Substitutions in a helical minibinder against a molybdopterin synthase subunit

The starting design was a 67-residue minibinder modelled with two helices lying against the sulfur carrier subunit of molybdopterin synthase from Paenibacillus.

Target sequence: MKIEISLFAGLAERLGTSRISLNCSESSLTAERLKKLLSDAYPDASPLISAAMVAVNQEYAAANCPIQEKDEIALIPPVSGG

Starting design: PPSPAERRRLRREIPEASSQLPIIIGAIENLVRKARSGESVSVKDLEFLINLAAKRARKLVEPIAAL

The predicted pose of the binder on its target:
Amino acid sequence: MKIEISLFAGLAERLGTSRISLNCSESSLTAERLKKLLSDAYPDASPLISAAMVAVNQEYAAANCPIQEKDEIALIPPVSGG
Amino acid sequence: PPSPAERRRLRREIPEASSQLPIIIGAIENLVRKARSGESVSVKDLEFLINLAAKRARKLVEPIAAL
Repeated sequence: MKIEISLFAGLAERLGTSRISLNCSESSLTAERLKKLLSDAYPDASPLISAAMVAVNQEYAAANCPIQEKDEIALIPPVSGG
Repeated sequence: PPSPAERRRLRREIPEASSQLPIIIGAIENLVRKARSGESVSVKDLEFLINLAAKRARKLVEPIAAL
């Protein structure tokens, strides 16, 4: 399945783009698994990806939230590390 | 007065929404700064973040509005 992800704030800046595509052969995908796949693909951004809030179709997505190919997906990292 | 089940839900949902709103607002502010500097900014991205923020904010307001 091909998934398109919108990146915001520090993630967009870190990766140099506001959108990325992820191709995966998995039959089921969750928000937690998505973050792991992205961390593997972009190891330099892994801490930011791990800390990011996932939103699916303009709604907060918990770790077990299912993801479909047609979903609108966003990763929104924390504003400050604290 | 809220039921026991509703109190348990509010104890979970209020902290989640409260911690998430600053994150979403920060992303909106980041896009506004880009627009002010002359950078092209997607209306679709702003709509996504604004609607997300509104939905999280409703989790904080709905218990108060119910009296």

Residues were numbered along each chain. Binder helix 1 ran past the target's Tyr60, Met53, Pro78 and Ala9 and made a hydrogen bond to its Glu13. Helix 2 covered the target's strand residues Ala55 and Ala74 and its Gln58–Tyr60 loop, with salt bridges to target Glu59 and Glu72. Both helices touched target Phe8 and Ile76. All structures and rankings here came from computation, and no affinity was measured. Each variant was built on, and compared with, the best design up to that point, called the working design.

The first variant was p.Gln20Trp, in helix 1, where the glutamine lay against target Met53 and Tyr60. It was predicted to weaken binding. Tryptophan kept both partners, but binder Asn51 lost its hydrogen bond to target Gln58, and binder Arg56 left target Tyr60. The bulky ring may have nudged helix 2 out of place.

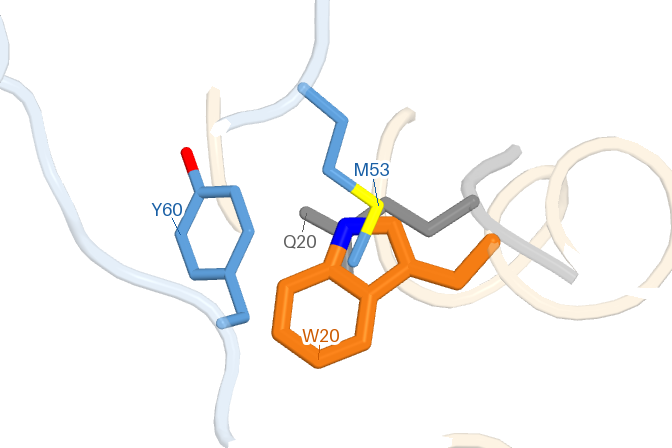
The p.Gln20Trp site beside target Met53 and Tyr60, with the old side chain gray, the new one orange and target residues blue. Here and below, any dashes link polar atoms that lie close in one sampled model; the discussion ignores those that don't recur across predictions.

In p.Gly26Phe, a ring was added to helix 1 at a glycine that only grazed target Val79. Predicted binding was essentially unchanged. The phenylalanine packed against target Ala9 and Val79, so there was room for it, but covering this edge of the site apparently added little. Glycine was retained.

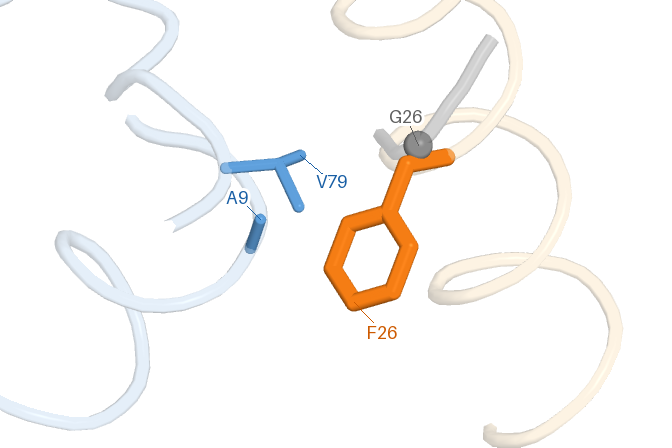
The p.Gly26Phe site with target Ala9 and Val79.

The variant p.Ile23Val/p.Asn51His altered both helices. Ile23 rested on target Ile76 and Pro78, while Asn51 packed against target Gln58 and hydrogen-bonded to it. The pair ranked about level with the working design and was not adopted. Valine kept the isoleucine's partners and also touched target Met53; histidine stayed against Gln58 without the hydrogen bond. That bond seemed dispensable, though opposing effects could have cancelled.

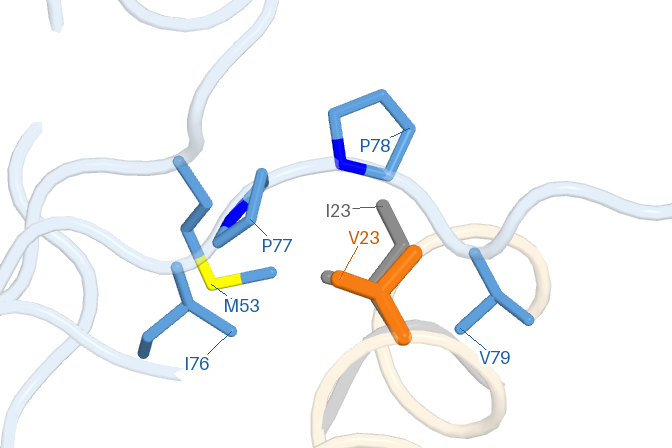
The p.Ile23Val site with target Met53, Ile76, Pro77, Pro78 and Val79.

Next, p.Lys44Asn replaced the helix 2 lysine that formed a salt bridge with target Glu72. This was predicted to be harmless, but no improvement. Asparagine made no lasting contact with the target. Exposed ion pairs compete with water and often contribute little, which may have been the case here.

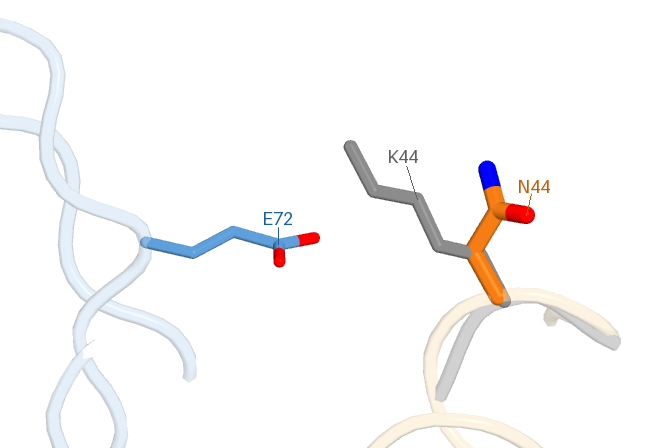
The p.Lys44Asn site with target Glu72.

The substitution p.Lys34Thr shortened a helix 1 side chain that just brushed target Ala12 and Glu13. Predicted affinity stayed about the same. Threonine had no steady partner on the target, suggesting that the lysine's fleeting contacts had mattered little. The working design stayed as it was.

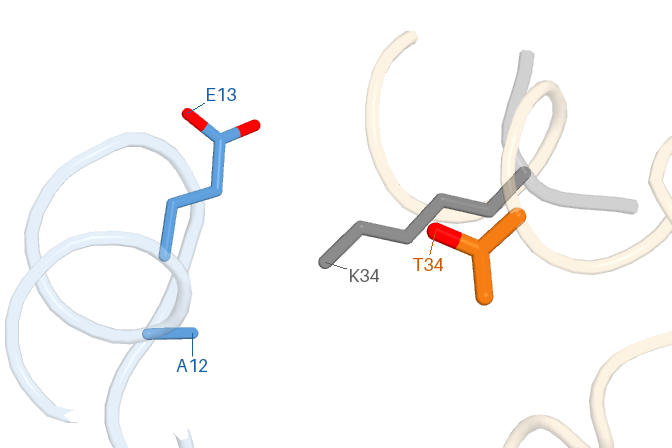
The p.Lys34Thr site with target Ala12 and Glu13.

With p.Leu49Ala, helix 2 gave up a leucine that sat on target Phe8 and Ile76. The ranking hardly moved, and leucine was kept. Alanine touched only Phe8, but new contacts appeared between binder Ile23 and target Met53, binder Ala27 and target Phe8, and binder Asp45 and target Ser6. A small resettling of the helices may have offset the lost packing.

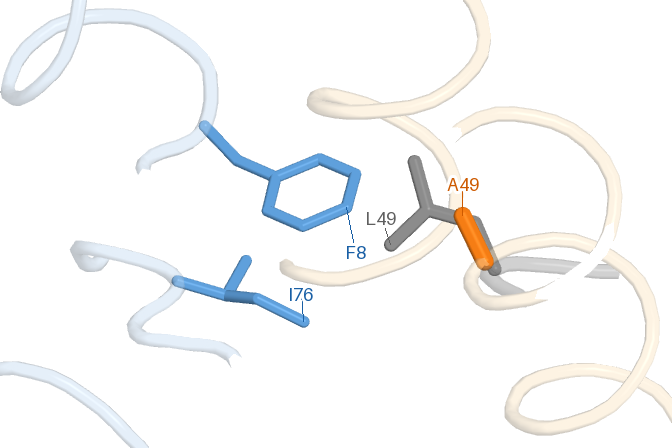
The p.Leu49Ala site with target Phe8 and Ile76.

In helix 1, p.Ile24Thr put a small polar residue where isoleucine packed against target Met53. Predicted binding was much as before, so the change was not taken up. Threonine traded that packing for a hydrogen bond to target Tyr60. Elsewhere, binder Lys34 gained a salt bridge to target Glu13, while binder Asn51 lost its hydrogen bond to target Gln58. The gains and losses seemed to balance.

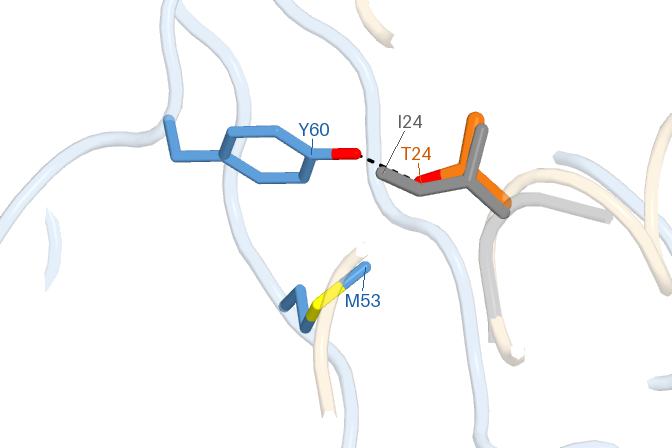
The p.Ile24Thr site with target Met53 and Tyr60.

The variant p.Ile23Met/p.Lys55Arg changed the isoleucine on target Ile76 and Pro78 together with a helix 2 lysine that lay along target Glu59 and formed a salt bridge with it. Predicted affinity increased, and this became the working design. Methionine kept the old partners and extended to target Ala52, Met53 and Pro77, as a flexible, unbranched side chain can on an uneven nonpolar surface. Arginine kept the salt bridge and added hydrogen bonds to the side chain and backbone of target Gln58. Either substitution, or both, could have supplied the gain.

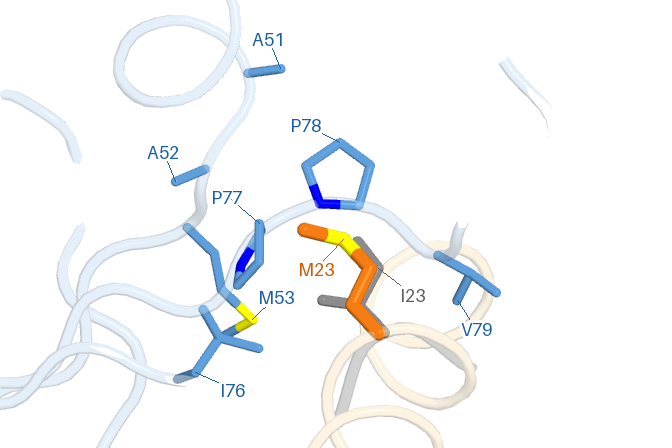
The p.Ile23Met site with target Ala51, Ala52, Met53 and Ile76 through Val79.

Three substitutions came together in p.Pro15Val/p.Phe48Trp/p.Ala53Leu. Binder Pro15 and Ala53 had no steady target contact, whereas Phe48, in helix 2, lay over target Ala55, Asn57, Gln58, Glu72 and Ala74. The combination was predicted to strengthen binding, and all three were carried forward. Tryptophan covered the same patch and added a hydrogen bond to Glu72, which its ring NH can donate and phenylalanine cannot. Binder Arg55 gained a bond to the backbone of target Asn57, though its salt bridge and binder Asn51's hydrogen bond dropped out in this model. Val15 and Leu53 stayed off the target, but could have acted through the binder's fold, so tryptophan's share remained uncertain.

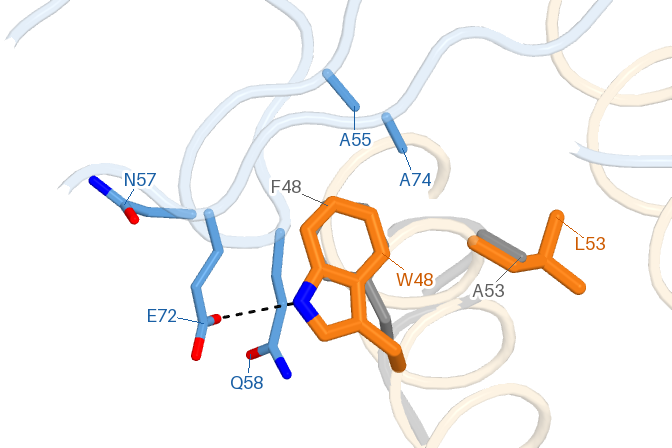
The p.Phe48Trp and p.Ala53Leu substitutions with target Ala55, Asn57, Gln58, Glu72 and Ala74.

Then p.Ile24Asp placed a negative charge at the position that packed against target Met53. Predicted binding was sharply reduced, and no reliable bound arrangement emerged. A carboxylate is costly to strip of water beside a nonpolar surface, which could explain why aspartate fared badly where uncharged threonine had been tolerated.

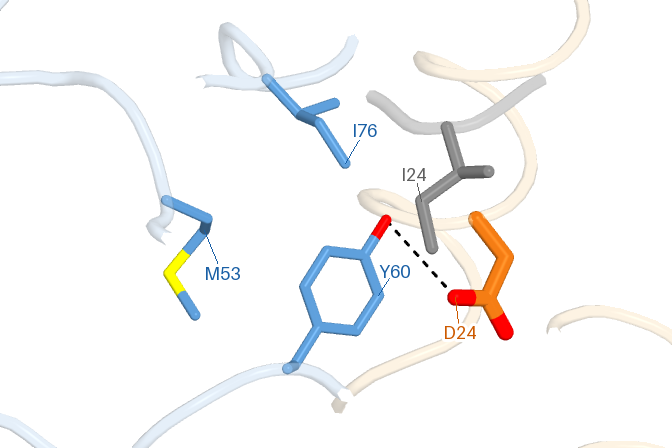
The p.Ile24Asp site with target Met53, Tyr60 and Ile76.

The substitution p.Gln20Asn removed one methylene from the side chain resting on target Met53 and Tyr60. It ranked better and entered the working design. Asparagine touched the same residues, so the contacts did not explain the gain. Taken with the tryptophan result, it suggested that a compact side chain fitted this spot more easily.

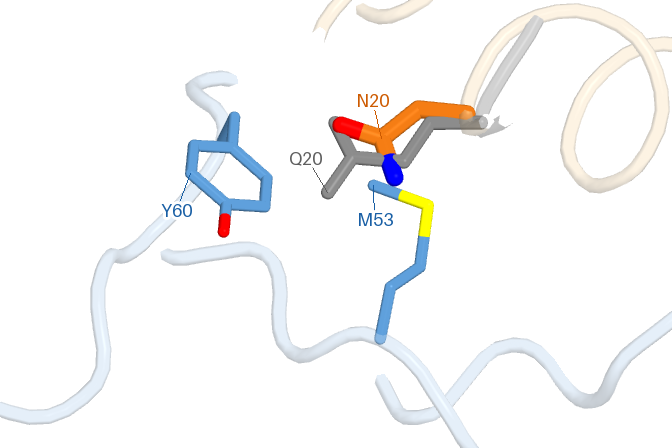
The p.Gln20Asn site with target Met53 and Tyr60.

In helix 2, p.Glu47Ala removed a glutamate with no regular target partner. The change was predicted to be helpful and was kept. Alanine also stayed clear of the target, and binder Leu31 eased away from target Phe8, neither of which accounted for the result. Alanine's preference for helices, or one less negative charge near target Glu72, might have contributed.

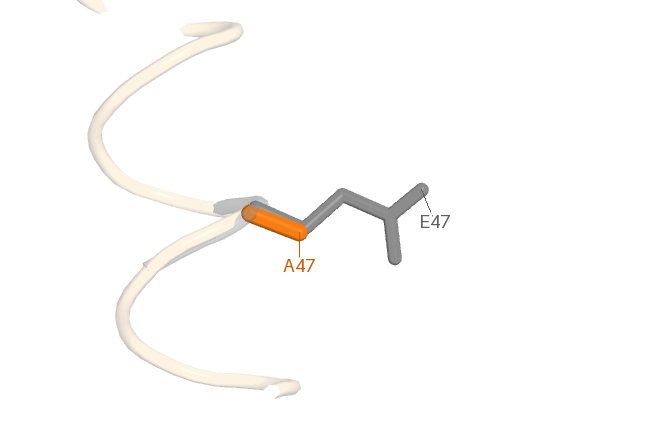
The p.Glu47Ala site, with no target residue close enough to be drawn.

With p.Ile24Val, the isoleucine against target Met53 lost one carbon. Predicted affinity decreased. Valine still touched Met53, but binder Met23 lost target Ala52 and Ile76, and binder Ala27 lost the contact it had by then made with target Phe8. A new salt bridge from binder Lys34 to target Glu13 evidently did not compensate. Isoleucine may have helped seat helix 1; similarly sized threonine had offered a hydrogen bond in exchange, and had been tried in an earlier background.

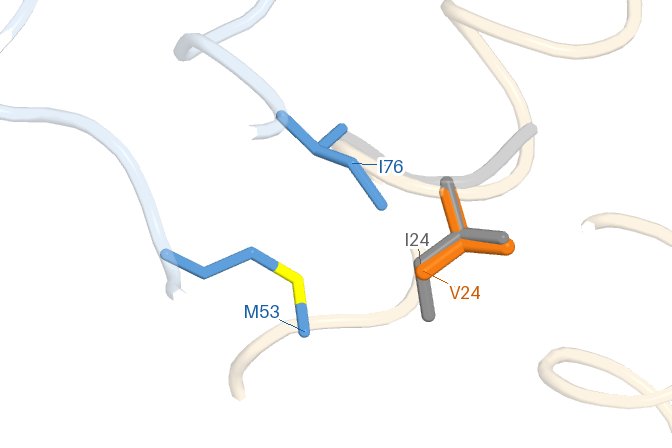
The p.Ile24Val site with target Met53 and Ile76.

The variant p.Ala27Trp enlarged the helix 1 alanine that sat against target Phe8. It ranked far worse, and the binder could not be placed with confidence. Laid onto the working design's pose, the tryptophan fell among target residues 7–10, Ile76 and Pro77. The helix probably ran too close to the target there to admit a large ring.

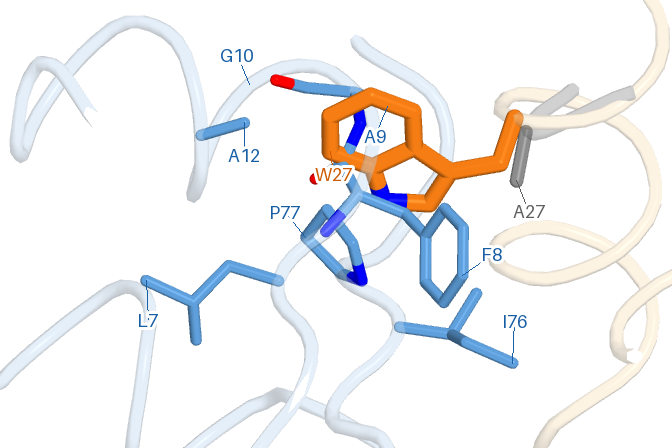
The p.Ala27Trp variant laid onto the earlier pose, with target Leu7 through Gly10, Ala12, Ile76 and Pro77.

Helix 2 received three changes in p.Asp45Arg/p.Trp48Tyr/p.Arg55Met. Asp45 packed on target Phe8 and paired with target Arg19, and Trp48 covered the patch around target Ala55 while bonding to target Glu72. Arg55 bonded to target Asn57 and Gln58 and was again paired with target Glu59. The set was predicted to weaken binding greatly and yielded no dependable complex. Arginine at 45 could have repelled Arg19, tyrosine offered a smaller ring, and methionine could not reproduce Arg55's polar bonds. The blame could not be divided among them.

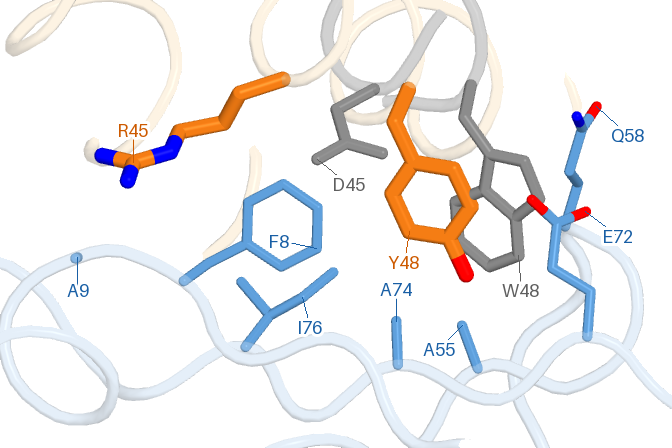
The p.Trp48Tyr and p.Asp45Arg substitutions with target Phe8, Ala9, Ala55, Gln58, Glu72, Ala74 and Ile76.

The substitution p.Leu52Phe changed a helix 2 leucine nestled against target Ala55, Gln58 and Glu59. Predicted affinity fell steeply. Phenylalanine kept those partners and reached target Met53 and Ile76, but binder Met23 lost target Ala52 and Ile76, and binder Ile24 lost Met53. Further along helix 1, Leu31 and Lys34 gained contacts with target Phe8 and Glu13, respectively. The ring seemed to intrude on surface that helix 1 had occupied, gaining contacts at its neighbours' expense.

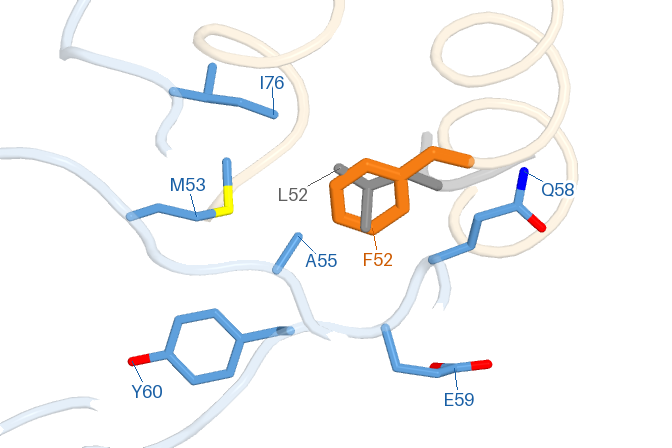
The p.Leu52Phe site with target Met53, Ala55, Gln58, Glu59, Tyr60 and Ile76.

In p.Asn20Leu/p.Ala27Ile/p.Leu31Tyr, all the changes fell in helix 1. Asn20 touched target Met53 and Tyr60, Ala27 lay against target Phe8, and Leu31 only skimmed that ring. The variant was predicted to be very harmful, with no credible binding pose. Crowding at position 27 would agree with the tryptophan result there, although the other two substitutions could also have been responsible.

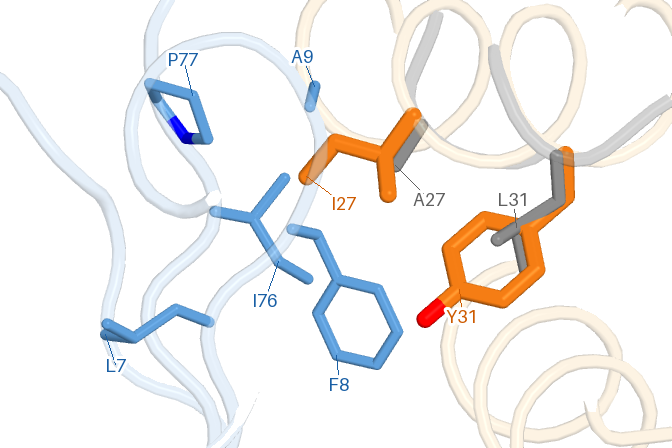
The p.Ala27Ile and p.Leu31Tyr substitutions laid onto the earlier pose, with target Leu7, Phe8, Ala9, Ile76 and Pro77.

The variant p.Ala17Ile enlarged a helix 1 residue that had no steady contact with the target. Predicted binding was improved, and it became the working design. Isoleucine did not engage the target either, so the contacts offered no explanation. Better packing within the binder was one possibility.

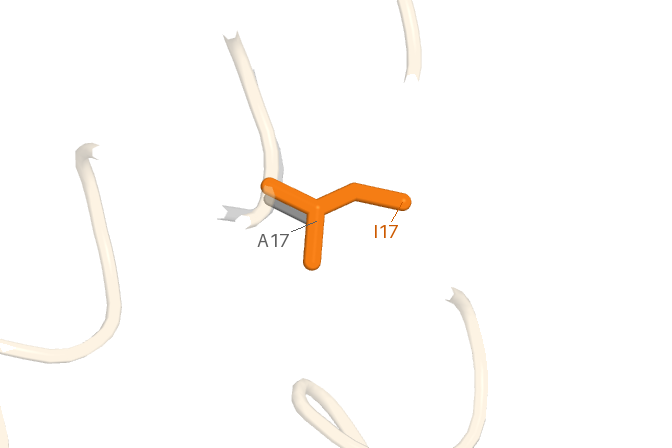
The p.Ala17Ile site, with no target residue near enough to be shown.

The substitution p.Leu31Arg introduced a charge at the leucine that lightly touched target Phe8. It ranked worse, and leucine stayed. Arginine found no stable target partner, and binder Ala27 lost its contact with Phe8. Leucine may have supported the nonpolar packing around that ring despite making little direct contact.

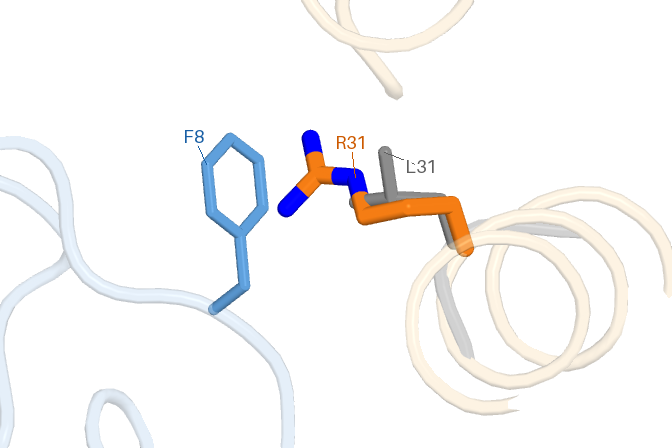
The p.Leu31Arg site with target Phe8.

The best design overall carried p.Pro15Val/p.Ala17Ile/p.Gln20Asn/p.Ile23Met/p.Glu47Ala/p.Phe48Trp/p.Ala53Leu/p.Lys55Arg. It ranked far better than the start, and its interface was predicted with confidence.

Final design: PPSPAERRRLRREIVEISSNLPMIIGAIENLVRKARSGESVSVKDLAWLINLLARRARKLVEPIAAL

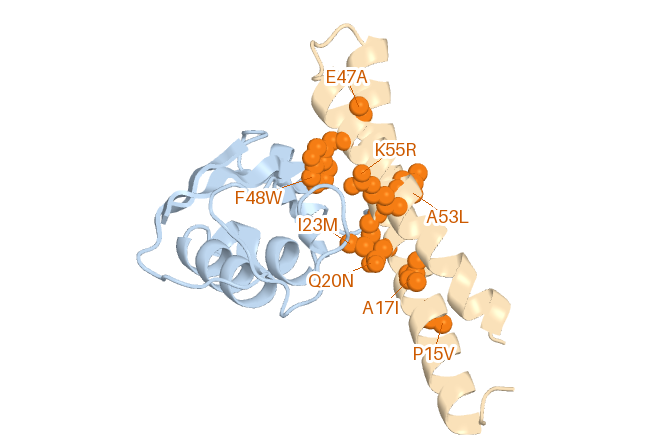
The final complex, with the target pale blue, the binder pale orange and side chains that differ from the start shown as orange spheres.

Taken together, the predictions favored a binder that covered the target's nonpolar Phe8, Met53, Ala55 and Ile76 with closely fitted side chains. On helix 1, that meant compact asparagine at 20 beside target Tyr60, flexible methionine at 23 across target Met53 and Ile76–Pro78, isoleucine at 24, small alanine at 27 against target Phe8, and leucine at 31. On helix 2, it meant leucine at 52, tryptophan at 48 bonding to target Glu72, and arginine at 55 engaging the target's Asn57–Glu59 loop. Support for Met23, Trp48 and Arg55 came only from combined substitutions.

Binder positions 26, 34, 44 and 49 tolerated the replacements tried, and Ile17 and Ala47 improved predicted binding without touching the target. The predictions argued against large rings at binder positions 20, 27 and 52, aspartate or valine at 24, and arginine at 31. Added contacts were not favored when they came at the cost of helix 1's packing on the target.